Interviewer: How does the starting nanobody sit on its target, the Sigma 54 modulation/S30EA-like ribosomal protein from Umezawaea?

The target is MRHAGQNVIENVQVSLTSKVPGNARDYAVAKIAPLARYAPGSVDLAAVRLTTTAGRRARPLVVAHARLTVNGAGLNAEVTASTYTEAIDQLHDRMRDLLLKSHD

The starting design is EVQLVESGGGLVQAGGSLRLSCAASGSISNADAVGWYRQAPGKQRVVVASILSGDIPLYSNSVKGRFTISRDNAKNTVYLQMNSLKPEDTAVYYCWLITRSKDFYWGQGTQVTVSS

The predicted pose of the binder on its target:
């Protein structure tokens, strides 16, 4: 029997620096919330942080970090990419893989 | 670019039903995801329902069993059937779309007000 079933994470908190476009918040919520489908239990909170950092040749990169609290345990992932959409997509994929591994 | 226009909101008594529609100006058949947010006054937007690739619908616990998301690719329209409405469902509802190229679009929203 599935433990407390939710198909989306309702509590997605996104923090971002002033250099990350504001619409990145909405993209992150839309992309991260469905991760609940992969969780073995309830996901109480997803905390997502988007920042920028200097890349090669002073080209800014986006760093995306997520922490998901699943059955009281934390899962974390961090990725770096050239755009916020790429960073959030990679973060989603990394976290999905962690959640699937946590079933075993 | 894709434009999304929500409709179907309004004032309804608790226990009632509404069907929201979201008309897209372009094809939604290859979308990476489509869905609905809602935003209550003073709160952040939360996802209430989405359809992922492979037509897999997902719901928040607060709406499971009461709301049904669907889409009609021929009409480029996403729907949210909302039954057994509660005052807690009062919010602006936004349709959103993520394209295969990872572009993100949302509409201007439609107000749903549920009176007790």
């Amino acid at each position: 029997m599935r433990h407390a079933g939710q198909n989306v994470i309702e509590n997605v908190q996104v923090s971002l620096t002033s250099k990350v476009p504001g619409n990145a918040r909405d993209y992150a919520v839309a992309k991260i919330a469905p991760l609940a489908r992969y969780a073995p239990g309830s996901v109480d909170l997803a905390a997502v942080r988007l920042t920028t950092t200097a890349g090669r040749r002073a080209r800014p990169l986006v760093v995306a970090h997520a922490r998901l609290t699943v059955n009281g345990a934390g899962l974390n992932a961090e990725v770096t990419a050239s755009t916020y959409t790429e960073a959030i997509d990679q973060l989603h994929d990394r976290m999905r893989d962690l959640l699937l591994k946590s079933h075993d | 670019e894709v434009q999304l226009v929500e409709s179907g909101g309004g004032l309804v008594q608790a226990g009632g039903s509404l069907r929201l529609s979201c008309a897209a100006s372009g094809s939604i058949s290859n979308a990476d995801a489509v869905g609905w947010y809602r935003q209550a006054p003073g709160k952040q937007r939360v996802v209430v329902a989405s359809i992922l690739s492979g037509d897999i619908p997902l719901y928040s616990n607060s709406v499971k069993g009461r709301f049904t998301i669907s889409r009609d690719n021929a009409k480029n329209t996403v729907y949210l059937q909302m039954n057994s409405l509660k005052p807690e469902d009062t919010a602006v509802y936004y349709c959103w779309l993520i394209t295969r190229s990872k572009d993100f679009y949302w509409g201007q929203g439609t107000q749903v007000t549920v009176s007790s």

Designer: Every structure and outcome here reflects a prediction of the interface, not a laboratory measurement. Numbering runs sequentially along each chain, without an antibody scheme.

The binder's framework Y37 and V47 and CDR3 W96, I98 and F104 lie against the target helix spanning D26 to R37. Its CDR2 L52 and L58 cover target P34 and R37, while binder residues 59 to 64 meet the target's G5 to E10 loop. Binder K102 forms a salt bridge with target D89.

Interviewer: What happens with the binder replacements S50->T and L58->Y?

Designer: That design is expected to be a weaker binder than the start. In CDR2, S50 only grazes target V8 and P34, while L58 rests against N7, V8, P34 and R37. The variant has no reliable placement. Tyrosine may be too bulky there, but the two effects cannot be separated.

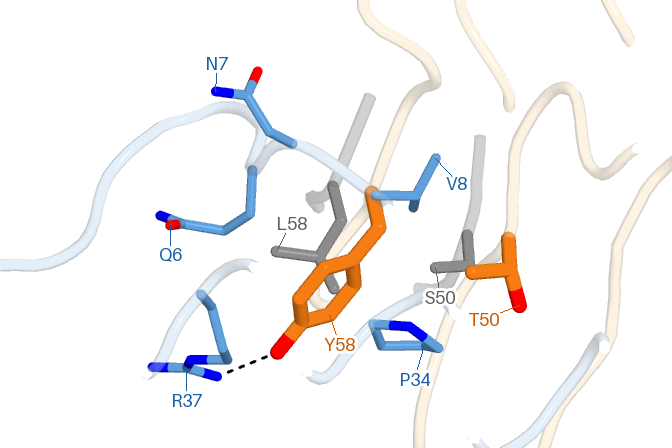
Binder L58->Y and S50->T, with old side chains gray, new ones orange, and target Q6, N7, V8, P34 and R37 blue. Dashes in these pictures mark polar contacts in a single prediction; only those that persist from model to model count as bonds in the text.

Interviewer: And I98->Y?

Designer: It is far inferior to the start by the score. In CDR3, I98 sits against the ring of target Y27. No dependable pose emerges with tyrosine, so crowding by the larger side chain is only an inference.

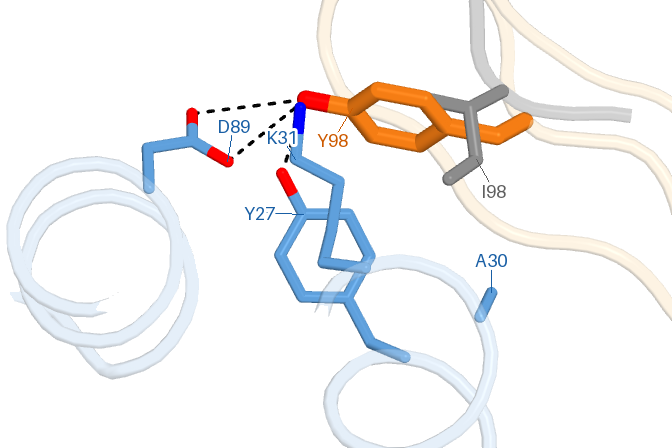
Binder I98->Y beside target Y27, A30, K31 and D89.

Interviewer: What about L58->F alone?

Designer: We expect a weaker binder, so the start remains the best design so far. Leucine spans the target's loop at N7 and V8 and its helix at P34 and R37. Phenylalanine's contacts are uncertain. It is also hydrophobic, which suggests that shape matters here.

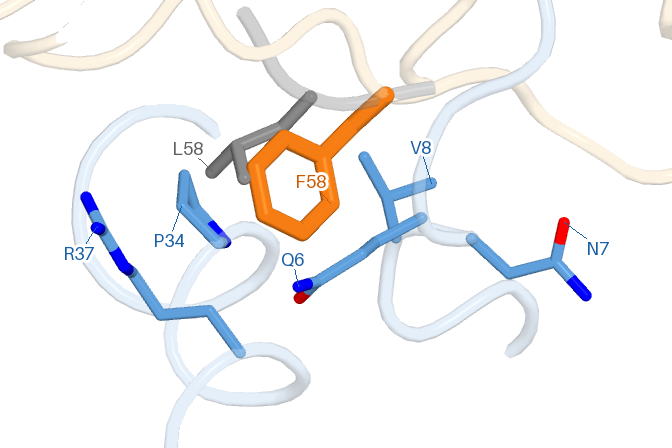
Binder L58->F among target Q6, N7, V8, P34 and R37.

Interviewer: How does D32->Q fare?

Designer: It is superior by the score and is carried forward. In CDR1, aspartate hardly reaches target K31, whereas the longer, neutral glutamine hydrogen bonds to it. Reach may matter more than charge. Elsewhere, binder V46 gains contact with target E10, binder R45 stops packing against target D26, and binder K102 no longer sits near the like charge of K31.

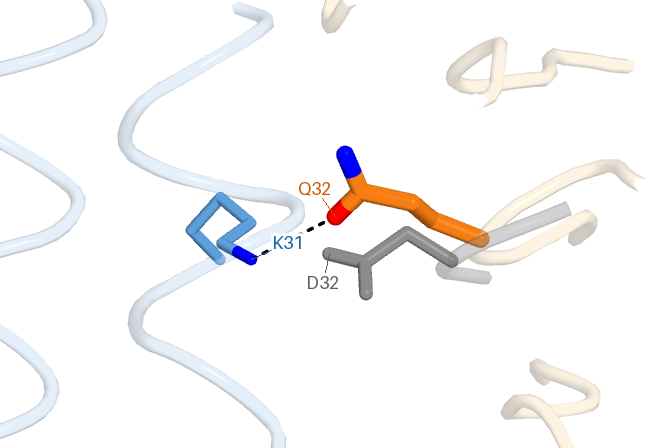
Binder D32->Q beside target K31.

Interviewer: Then L58->D with K102->M?

Designer: A much weaker binder is expected, and neither is kept. L58 covers target V8 and P34, and K102 pairs with target D89. The new pose is unresolved. Putting charge against a nonpolar patch and removing a salt bridge could each be costly.

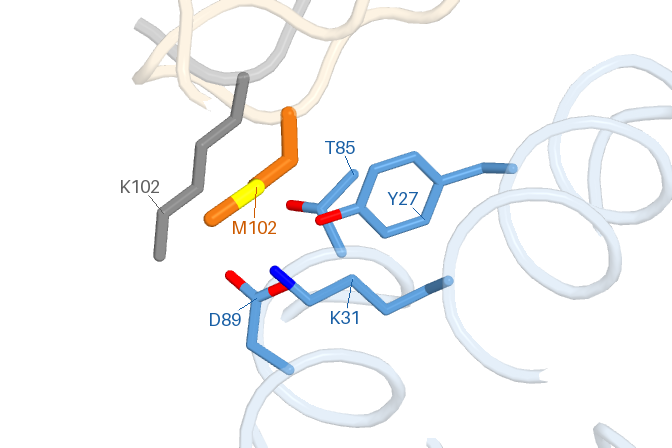
Binder K102->M near target Y27, K31, T85 and D89.

Interviewer: What does D103->G do?

Designer: By the score, it is inferior to the best design so far. This CDR3 aspartate has no lasting target contact, and the variant cannot be placed with confidence, so contacts do not explain the result.

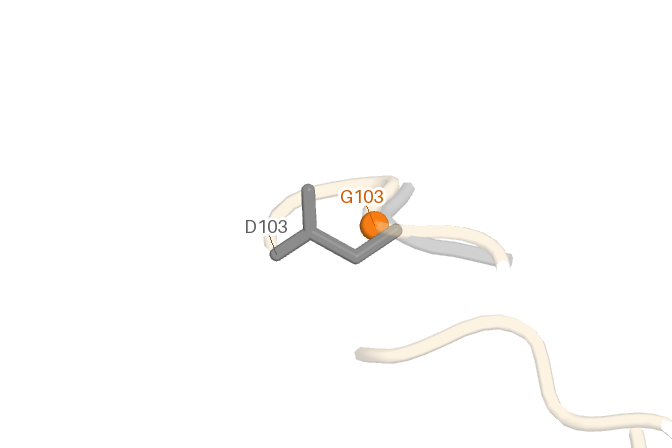
Binder D103->G, with no target residue close enough to draw.

Interviewer: And S50->Q together with Y59->S?

Designer: This design is expected to be a stronger binder, and both CDR2 replacements stay. Where S50 only brushes target V8, glutamine lies against V8 and P34 and hydrogen bonds to the backbone of A30. S59 keeps tyrosine's backbone bond to target V8 and adds one to Q6. Binder K102 loses its packing against target D89 but retains the salt bridge. Either replacement could supply the gain.

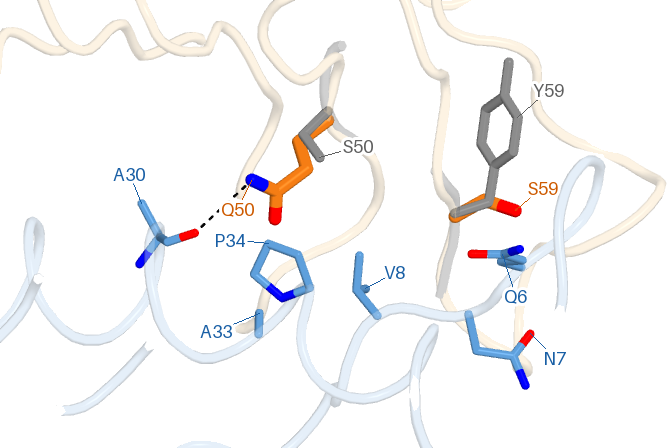
Binder Y59->S and S50->Q with target Q6, N7, V8, A30, A33 and P34.

Interviewer: How about V34->L and R100->P?

Designer: The design is about level by the score, so neither is adopted. Position 34 in CDR1 and position 100 in CDR3 make no persistent target contact before or after.

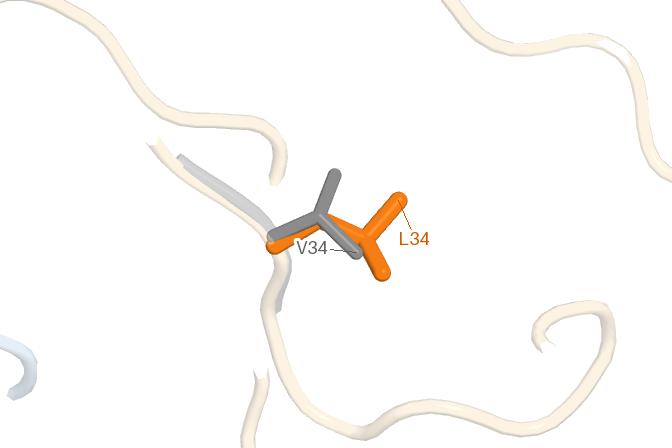
Binder V34->L, with no target residue within drawing distance.

Interviewer: And R100->P by itself?

Designer: Predicted binding is again essentially unchanged, and the best design so far stands. Neither arginine nor proline engages the target steadily, and the loop seems to tolerate proline's rigidity.

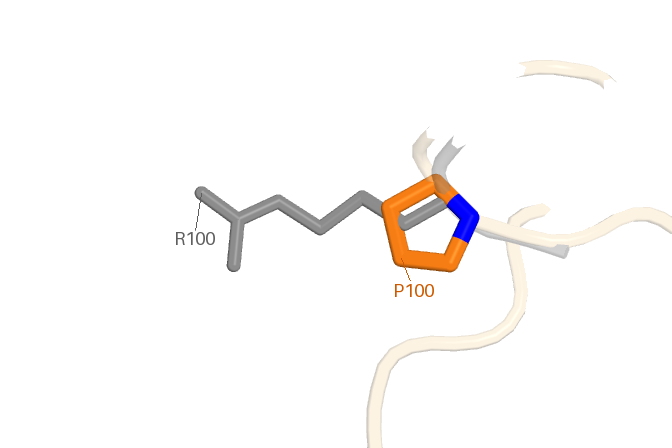
Binder R100->P, with no target residue near enough to show.

Interviewer: What follows from Q50->S and K102->G?

Designer: The result is far inferior by the score. Q50 holds target V8, P34 and the A30 backbone, while K102 lies along target Y27 and T85 and pairs with D89. The variant has no trustworthy pose. Both shorter residues probably give up contacts, in unknown shares of the loss.

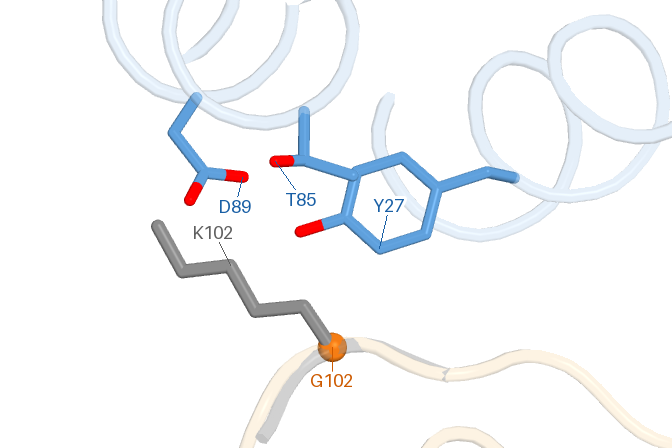
Binder K102->G, overlaid on the earlier design's pose, near target Y27, T85 and D89.

Interviewer: What about S59->I with I98->V?

Designer: A stronger binder is expected, making this the best design so far. I59 only skims target Q6, N7 and V8, without serine's backbone bonds. V98 keeps isoleucine's contact with target Y27 but drops K31. Meanwhile, binder V47 gains a backbone bond to target E10, and binder Y37 lets go of target D26. The binder may settle differently, since the local losses do not explain the gain.

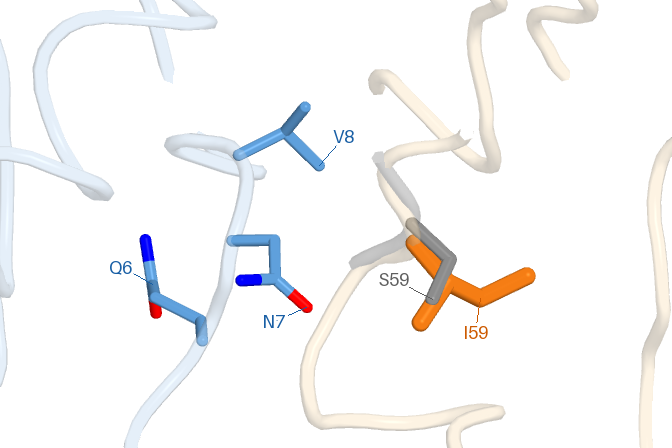
Binder S59->I beside target Q6, N7 and V8.

Interviewer: And F104->R?

Designer: That is expected to be a far weaker binder. The CDR3 phenylalanine rests on target D26 and A30. Arginine might in principle pair with D26, but no convincing pose appears, suggesting that this spot needs nonpolar coverage.

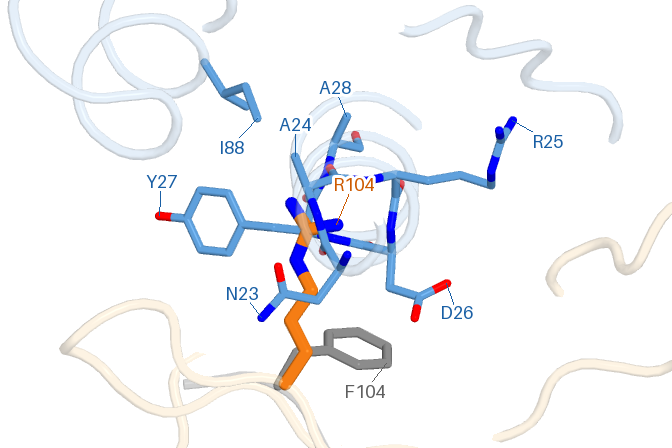
Binder F104->R, overlaid on the earlier design's pose, near target N23 to A28 and I88.

Interviewer: How does L58->F fare in this background?

Designer: By the score it is far inferior. Leucine now fits against target V8, P34 and R37, and phenylalanine again leaves the placement uncertain. A rigid ring may simply not fit between loop and helix.

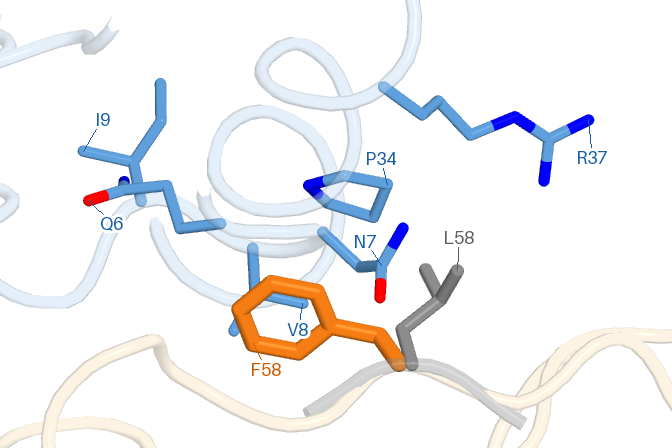
Binder L58->F, overlaid on the earlier design's pose, among target Q6 to I9, P34 and R37.

Interviewer: What does F104->L give?

Designer: It gives what is expected to be a weaker binder, so F104 stays. Leucine keeps the contact with target D26 but loses A30, apparently covering less of the helix than the ring does.

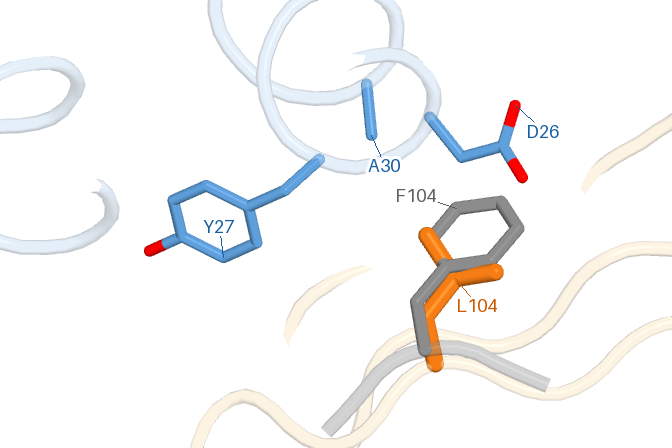
Binder F104->L beside target D26, Y27 and A30.

Interviewer: And L58->A?

Designer: It is inferior by the score. Alanine touches target N7 but gives up leucine's contacts with V8, P34 and R37. A methyl group is probably too short to bridge loop and helix.

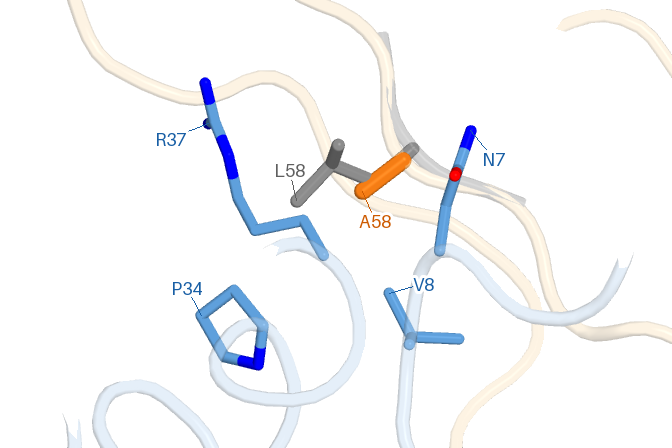
Binder L58->A with target N7, V8, P34 and R37.

Interviewer: What happens with Q32->D and I59->S?

Designer: We expect a weaker binder, and neither reversal is kept. S59 regains a backbone bond to target V8, but D32 loses the hydrogen bond to target K31, whose charge again lies near binder K102. Binder R38 gains a salt bridge to target E10, while binder K64 loses its bond to target G5. This agrees with glutamine's earlier benefit, though position 59 may contribute.

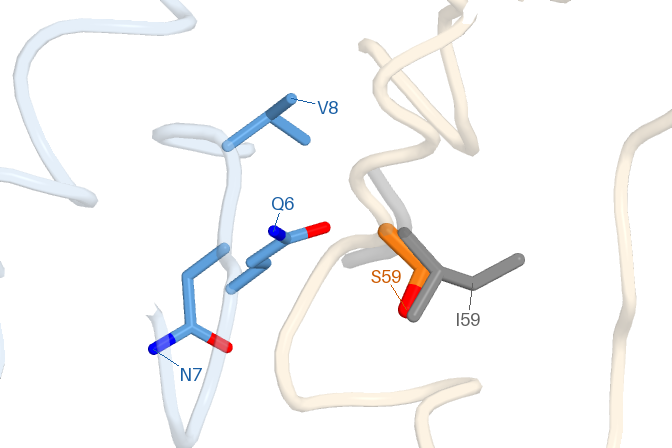
Binder I59->S near target Q6, N7 and V8.

Interviewer: Which design is best overall?

Designer: The one carrying D32->Q, S50->Q, Y59->I and I98->V. It is expected to be a much stronger binder than the start, with moderate confidence in its predicted interface.

Its sequence is EVQLVESGGGLVQAGGSLRLSCAASGSISNAQAVGWYRQAPGKQRVVVAQILSGDIPLISNSVKGRFTISRDNAKNTVYLQMNSLKPEDTAVYYCWLVTRSKDFYWGQGTQVTVSS

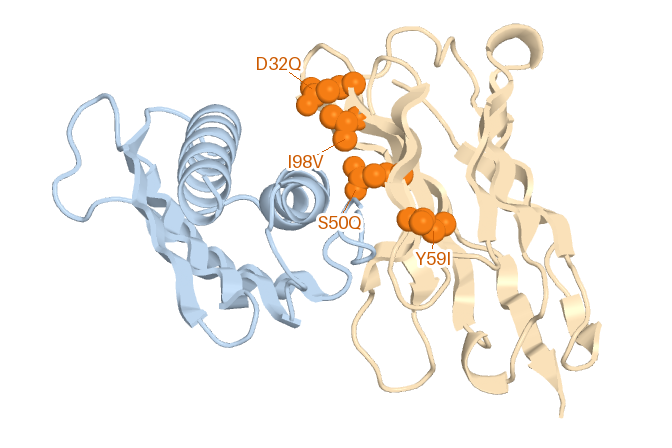
The final complex, with the target pale blue, the binder pale orange, and side chains that differ from the start as orange spheres.

Interviewer: So what does this target want from a binder?

Designer: The predictions favor closely fitted nonpolar side chains with polar ones that reach their partners. On the binder, that means leucine at 58 against target V8, P34 and R37, phenylalanine at 104 over target D26 and A30, and a compact branched residue at 98 against target Y27. Glutamine at 32 is favored for reaching target K31. Glutamine at 50, bonding to the target's A30 backbone, and lysine at 102, pairing with target D89, also look useful, though their evidence comes from paired replacements, as does that for I59. Framework residues 46, 47, 60 and 62 hold target E10.

The predictions disfavor rings or alanine at 58, and probably charge there too, along with tyrosine at 98, glycine at 103, and arginine or leucine in place of the ring at 104.